Q: The target is an immunoglobulin subtype domain-containing protein from Percomorphaceae, possibly just one domain of it: MDVHHILICFFFLSLQDGNTGLTNAQITTRTGTEGGNITVKCSFYFSGSRKLFCKGDCTTGNILIETTSNRAQSGRYSIEYKEGFFPSTPTLMYVSITQLNKSDSGLYRCSLDRRLRPDSHDEFKITVTEALTNQ

The starting design is a 90-residue minibinder: SLIAEFQANFMRLAKEVEKSGKQEQLSDIMMRLGKLMEEPEIEKVFKELEEILKIVEKQFNPQEQVLMREVMMDFMDIKEELEEKLRSNQ

A model of the two together, with the target as the first chain:
């Protein structure tokens, strides 16, 4: 009795405290050069079917590209999806923007629809800097 | 809910572990999982999960291994939900 009840109580109490000892998930920044290309790796614990690459949240007006395929391209944007296997390997989504301009700076989101679970998200910021003239 | 599912799966695992006398090994694994709540980097999380899996495969019977995988999945779902809440509060 006592060991398994103690373990579940301890673990449950740790989860209910909310922010005690919990991870502090920070949004990472990726830097690109004006006129160049950028590819960002989004990582997930679990696989999904519908893949979205969004500037901001994934409401309709913010979706840059959406697919159920492992690869897709729409204009300057692309997705390459590599399904992992929990708990051995993460699921990866590579998202790319070509011909960067200053207006591409901002917050981005990768999203996966998961069966019978809430959507999974990964987020990052892109900062586009001016191209350096190197003659 | 994710917490209710985790509680149910953990109780099933704990019951089987009690039969095999592996309560100390289960406690050690649950402590390692708990520490993962503090790890923000997914590559480090998967590296630790892989080490945990090696221990599970070595020390637990097949039924306990199936239940352990379910507990680990529920734990990661809970971690993901909490991380999303923290990001939305920034």

Where do they meet?

A: The binder's four helices face a site that includes the target's helical N-terminal stretch, the loop around Leu22, the aromatics Tyr45, Phe46 and Phe86, and the charged Lys41, Arg114 and Arg117. Every structure and outcome here is computed, and none rests on a binding measurement. Each round makes replacements in the running best and is compared with it.

Q: What do I3L, D77E and L82K do in round 1?

A: Ile3 has no steady contact. Asp77 rests on the target's Phe46 and forms salt bridges with its Arg114 and Arg117, while Leu82 meets its Leu22. The set is predicted to be strongly deleterious, leaving no reliable pose. A longer acid may misalign the salt bridges, and lysine is a poor partner for leucine.

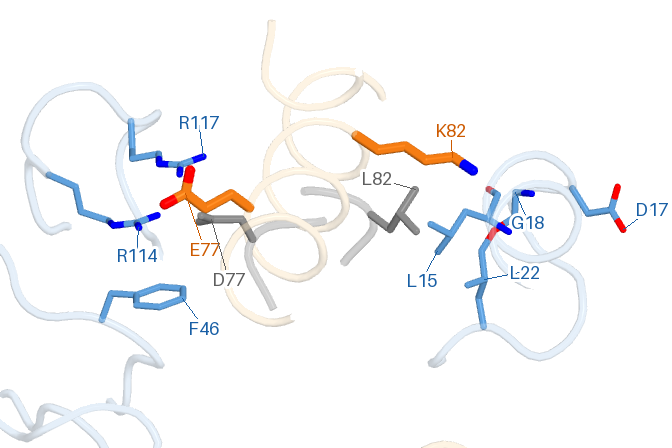
D77E and L82K overlaid on the earlier pose near target Leu22, Phe46, Arg114 and Arg117, with old side chains gray, new ones orange and target residues blue. In every panel, a dashed line is a polar contact in that particular model; the text goes by what most predictions agree on, which may be fewer bonds.

Q: And F10W, M72I and F75Y?

A: The binder's Phe10 lies against target Leu7, Met72 grazes target Phe86, and Phe75 makes no lasting contact. The prediction is strongly deleterious, with placement uncertain. Tryptophan may fit less well beside Leu7, but its effect cannot be separated from the others.

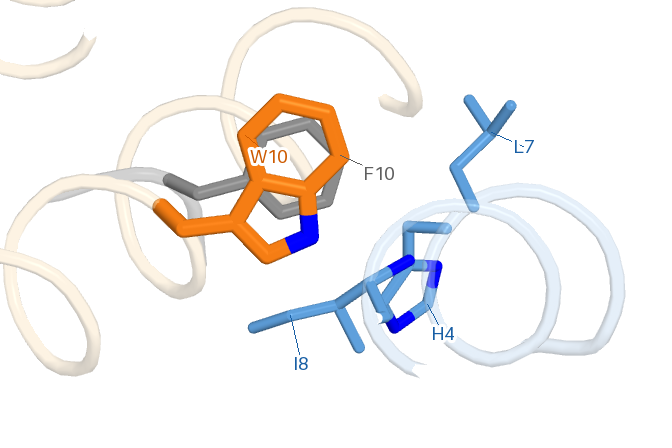
F10W overlaid near target His4, Leu7 and Ile8.

Q: Round 3 brings P40K, Q63E and E80Y.

A: Pro40 brushes target Thr23 and Asn24, and Gln63 has no steady partner. Glu80 lies against target Tyr45, pairs with Arg114 and hydrogen-bonds to Ser120. These replacements are predicted to be highly deleterious, and no trustworthy pose emerges. Tyrosine cannot form the salt bridge, one plausible cause.

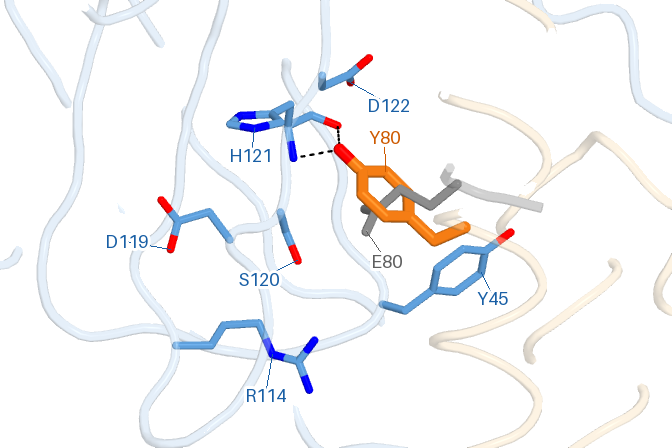
E80Y with target Tyr45, Arg114 and Ser120.

Q: What about F10Y, F75L and E83L?

A: The binder's Phe10 touches target Leu7, Phe75 has no regular contact, and Glu83 lies on target Thr23 and Ala25. A strongly deleterious effect is predicted, without a dependable pose. Leucine may suit that partly polar loop less well than glutamate.

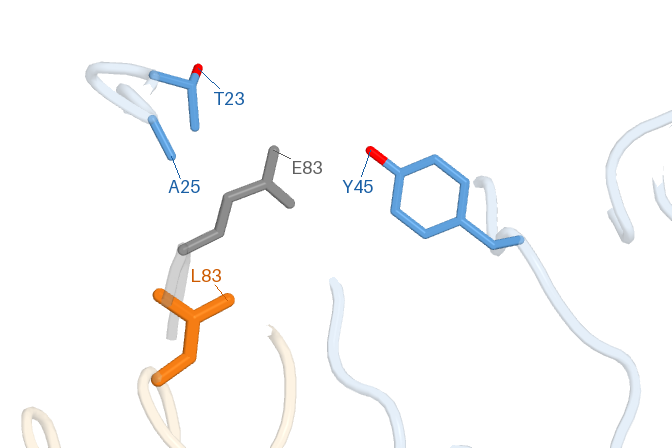
E83L overlaid near target Thr23, Ala25 and Tyr45.

Q: How do F10Q and L86H fare?

A: Besides the binder's Phe10 on target Leu7, this changes Leu86, which just reaches target Thr23. The pair is predicted to be strongly deleterious, and docking becomes uncertain. Both replacements make a nonpolar side chain polar, which may weaken packing.

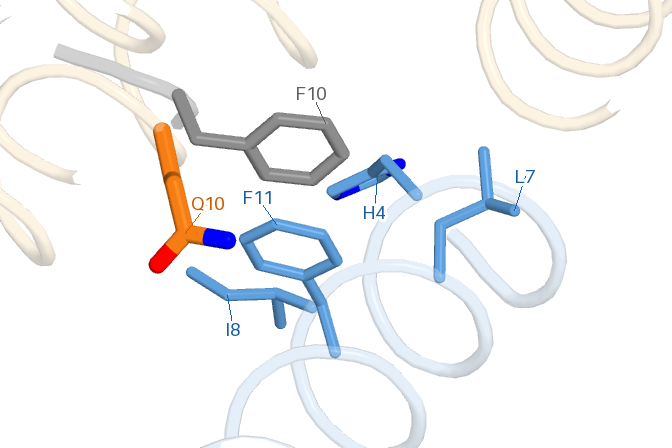
F10Q overlaid near target Leu7, Ile8 and Phe11.

Q: Round 6 tries M37T, D77I and E80N.

A: Met37 sits on target Leu22 and shares a backbone hydrogen bond with Thr23. Asp77 and Glu80 pair with target Arg114, and Asp77 with Arg117 too. The combination is predicted to be deleterious, with no reliable pose. Removing both acids probably leaves those arginines short of partners.

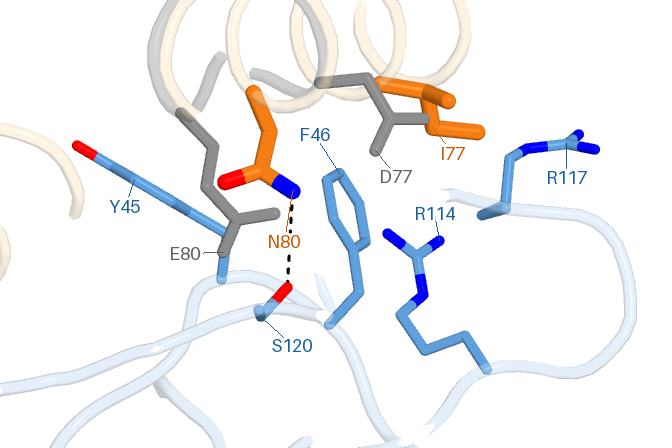
E80N and D77I with target Tyr45, Phe46, Arg114, Arg117 and Ser120.

Q: What happens with R69V and E81S?

A: Neither Arg69 nor Glu81 touches the target consistently. The prediction is strongly deleterious, with the placement unresolved. Contacts do not explain this, though valine and serine generally favor helices less than the residues they replace.

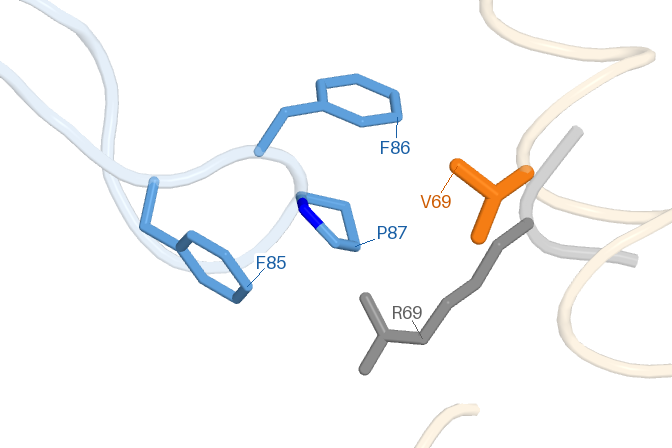
R69V overlaid near target Phe85, Phe86 and Pro87.

Q: And L26K, L49E and L82I?

A: Leu26 has no steady contact, Leu49 rests on target Phe86 and Pro87, and Leu82 on target Leu22. Together they are predicted to be highly deleterious, and no credible pose results. Glutamate may match the nonpolar rings less well than leucine does.

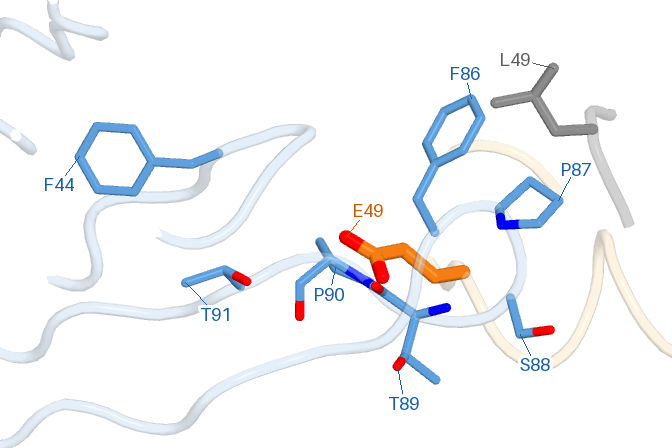
L49E overlaid near target Phe86 and Pro87.

Q: Round 9 pairs F10H with L49F.

A: The binder's Phe10 meets target Leu7, and Leu49 meets target Phe86 and Pro87. This is predicted to be strongly deleterious, leaving the pose in doubt. Position 49 may need leucine's shape as well as its nonpolar character, though F10H could be responsible.

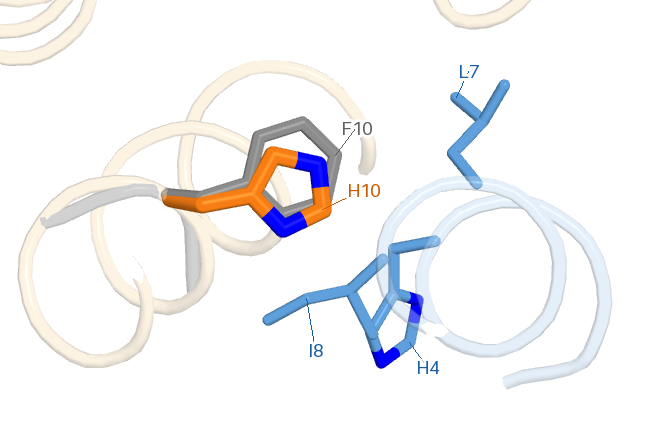
F10H overlaid near target His4, Leu7 and Ile8.

Q: What about I3L with E83L?

A: Ile3 lacks a steady partner, while Glu83 touches target Thr23 and Ala25. The predicted effect is strongly deleterious, with no dependable placement. As the replacement at the interface, E83L is the likelier cause, but neither is tested alone.

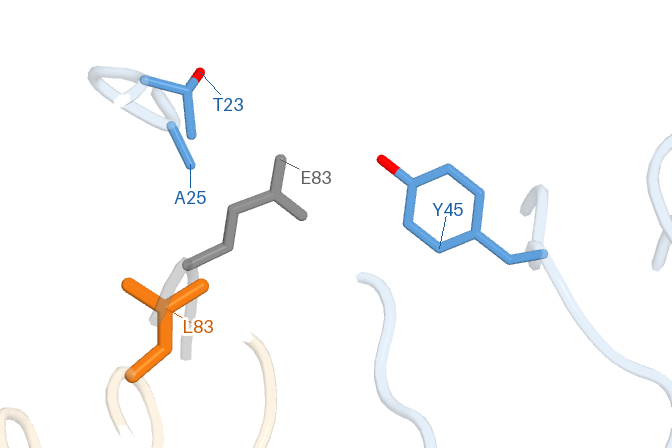
E83L overlaid beside target Thr23, Ala25 and Tyr45.

Q: How do Q23E, M76K and Q90M turn out?

A: Gln23 makes no lasting contact, and Gln90 skims target Ala25. Met76 nestles against the target's Tyr45, Phe46 and Phe86. The set is predicted to be highly deleterious, without a reliable pose. Burying a charge in that aromatic cluster is probably costly.

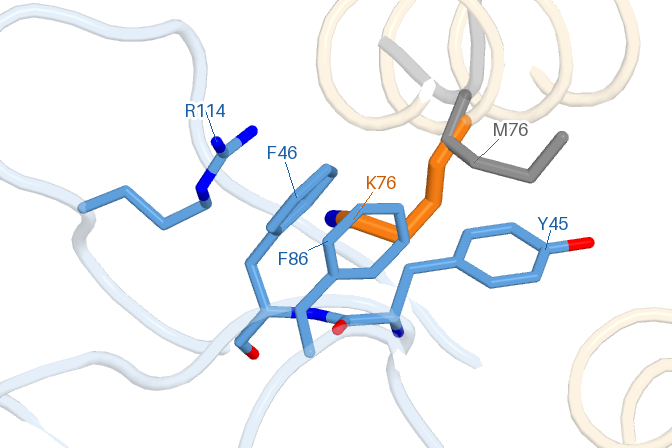
M76K overlaid near target Tyr45, Phe46 and Phe86.

Q: Round 12 has F6I and I78M.

A: Neither Phe6 nor Ile78 has a steady target contact. The pair is predicted to be strongly deleterious, and the pose is uncertain. The contacts offer no explanation; packing within the binder may change.

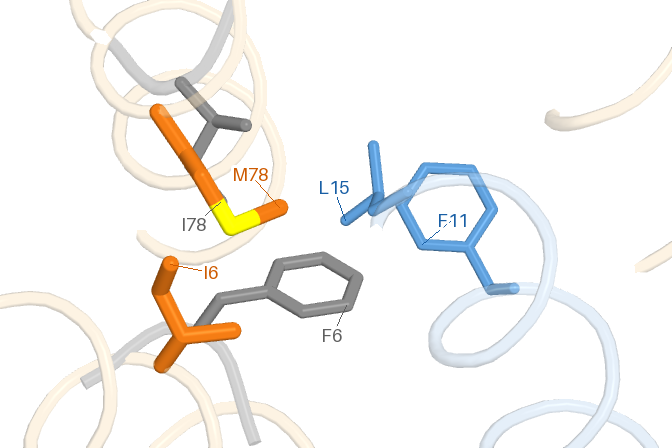
F6I and I78M overlaid near target Phe11 and Leu15.

Q: And Q23E with I42V?

A: Gln23 has no regular partner, and Ile42 lies across target Ser43, Phe44, Tyr45 and Pro90. This is predicted to be beneficial, so both replacements enter the running best. Val42 keeps all those contacts but Pro90, and Glu23 grazes target Val3. The binder's Leu2, Pro40 and Leu86 gain packing on target Arg117, Ala25 and Thr23, respectively. The smaller valine may let the binder settle differently, though neither replacement is isolated.

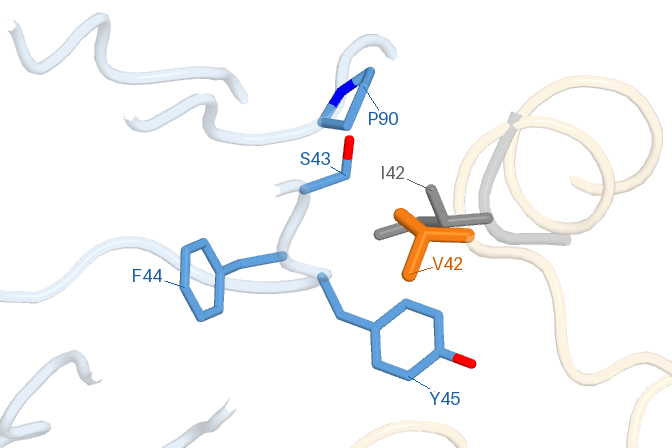
I42V with target Ser43, Phe44, Tyr45 and Pro90.

Q: What do G34Q, F46H and L53Q do?

A: Gly34 has no steady contact, and Leu53 brushes target Pro87 and Ser88. The binder's Phe46 spans target Tyr45 and the loop from Phe86 to Pro90. The prediction is deleterious. Gln34 reaches the target's Phe10 and Ser14, and Gln53 rests on its Pro87. His46 hydrogen-bonds to that proline's backbone but loses Phe86. Elsewhere, a salt bridge from Asp74 to target Arg117 appears, while the binder's Leu2, Glu83 and Leu86 lose contacts. The lost aromatic packing may outweigh the gains.

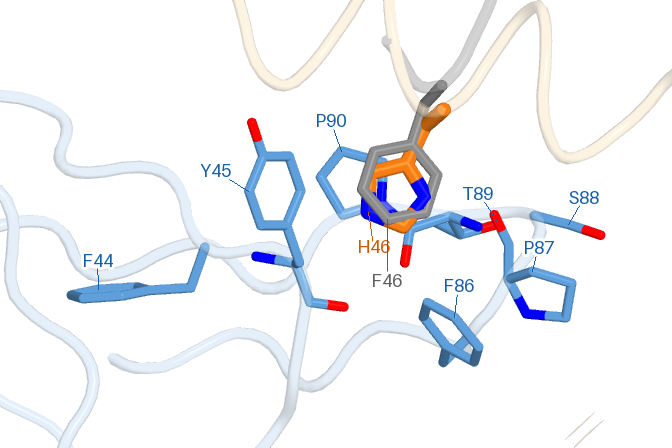
F46H with target Tyr45 and the loop from Phe86 to Pro90.

Q: Round 15 combines G34Q, L53Q and R87K.

A: Gly34 lacks a partner, Leu53 skims target Pro87 and Ser88, and Arg87 just reaches target Asn24 and Glu123. The set is predicted to be beneficial, and all three are carried forward. Gln34 lies against the target's Phe10 and hydrogen-bonds to its Ser14, probably helping where glycine has no side chain to offer. Gln53 rests on target Pro87, Lys87 grazes target Asn24 and His121, and Leu86 loses target Thr23. Since both glutamines also appear in round 14, F46H is the likely problem there, although R87K differs too.

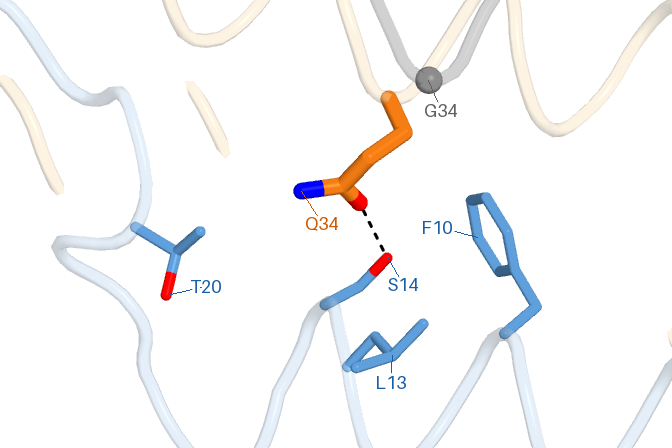
G34Q with target Phe10, Leu13, Ser14 and Thr20.

Q: What about F10Y and E84Q?

A: The binder's Phe10 sits on target Leu7, and Glu84 brushes target His121. A deleterious effect is predicted. Tyr10 trades Leu7 for target His4 and Ile8, hydrogen-bonding to the histidine. Gln84 bonds to the backbone of target Asp119, and the binder's Phe6 gains Ile8. The new contacts may not make up for leaving Leu7.

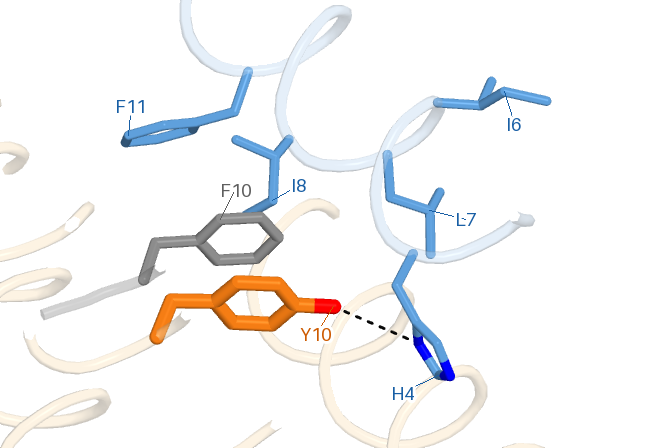
F10Y with target His4, Leu7 and Ile8.

Q: And V42E with L82Q?

A: Val42 rests on target Ser43, Phe44 and Tyr45, while Leu82 lightly touches target Leu22. The pair is predicted to be strongly deleterious, with no trustworthy pose. A charge probably fits badly where isoleucine and valine both pack.

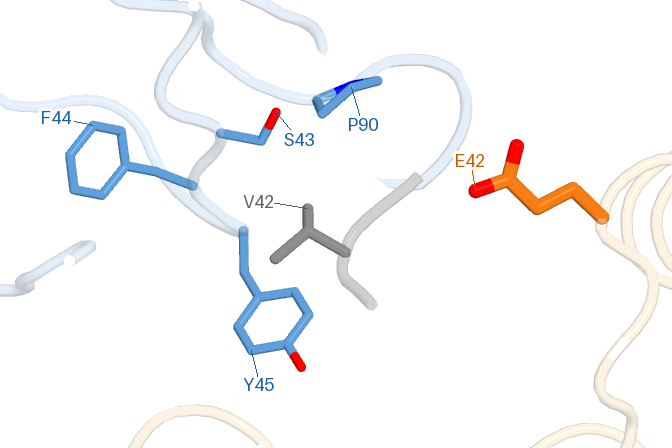
V42E overlaid near target Ser43, Phe44 and Tyr45.

Q: Round 18 brings E38Q, F46H and E84Q.

A: Glu38 lies on target Gly21, with backbone hydrogen bonds to it and Thr23. The binder's Phe46 covers target Tyr45 and Phe86 through Pro90, and Glu84 skims target His121. The result is predicted to be strongly deleterious. Gln38 keeps its packing but loses the hydrogen bonds, and Gln84 rests on His121. His46 bonds to the backbone of target Pro87 but no longer packs against it or Phe86. Among other shifts, the binder's Glu18 nears the like-charged target Asp2, and Val42 loses target Phe44. Histidine again seems a poor stand-in for phenylalanine, though the blame may be shared.

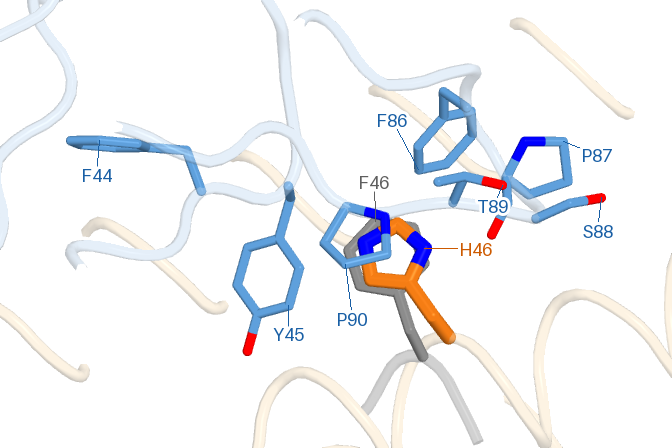
F46H beside target Tyr45, Phe86, Pro87 and Pro90.

Q: Which design is best overall?

A: The round 15 design, carrying Q23E, G34Q, I42V, L53Q and R87K, is predicted to be far better than the start, with a confidently modelled interface: SLIAEFQANFMRLAKEVEKSGKEEQLSDIMMRLQKLMEEPEVEKVFKELEEIQKIVEKQFNPQEQVLMREVMMDFMDIKEELEEKLKSNQ

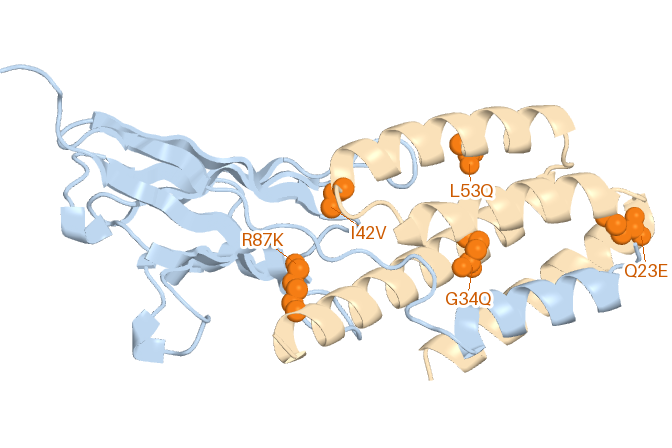
The whole final complex, with the target pale blue, the binder pale orange and side chains that differ from the start as orange spheres.

Q: What does this target want from a binder?

A: The predictions favor a nonpolar center, with the binder's Val42, Phe46, Leu49, Met73 and Met76 covering the target's Tyr45, Phe46 and Phe86–Pro90 loop. Beside it they favor acids: Asp77 and Glu80 for target Arg114, Asp77 and Glu5 for Arg117, and Glu43 for Lys41. Along the target's N-terminal helix, they favor phenylalanine at binder position 10 against Leu7, and glutamine at 34 reaching Phe10 and Ser14. Glu38 and Glu83 are worth keeping beside the target's Gly21–Thr23 loop.

They disfavor charges at binder positions 42, 49 and 76, histidine at 46, loss of the acids at 77 and 80, and trading nonpolar packing for a hydrogen bond. Even positions without target contacts call for care. Because replacements always come in groups, each single-position preference remains an inference.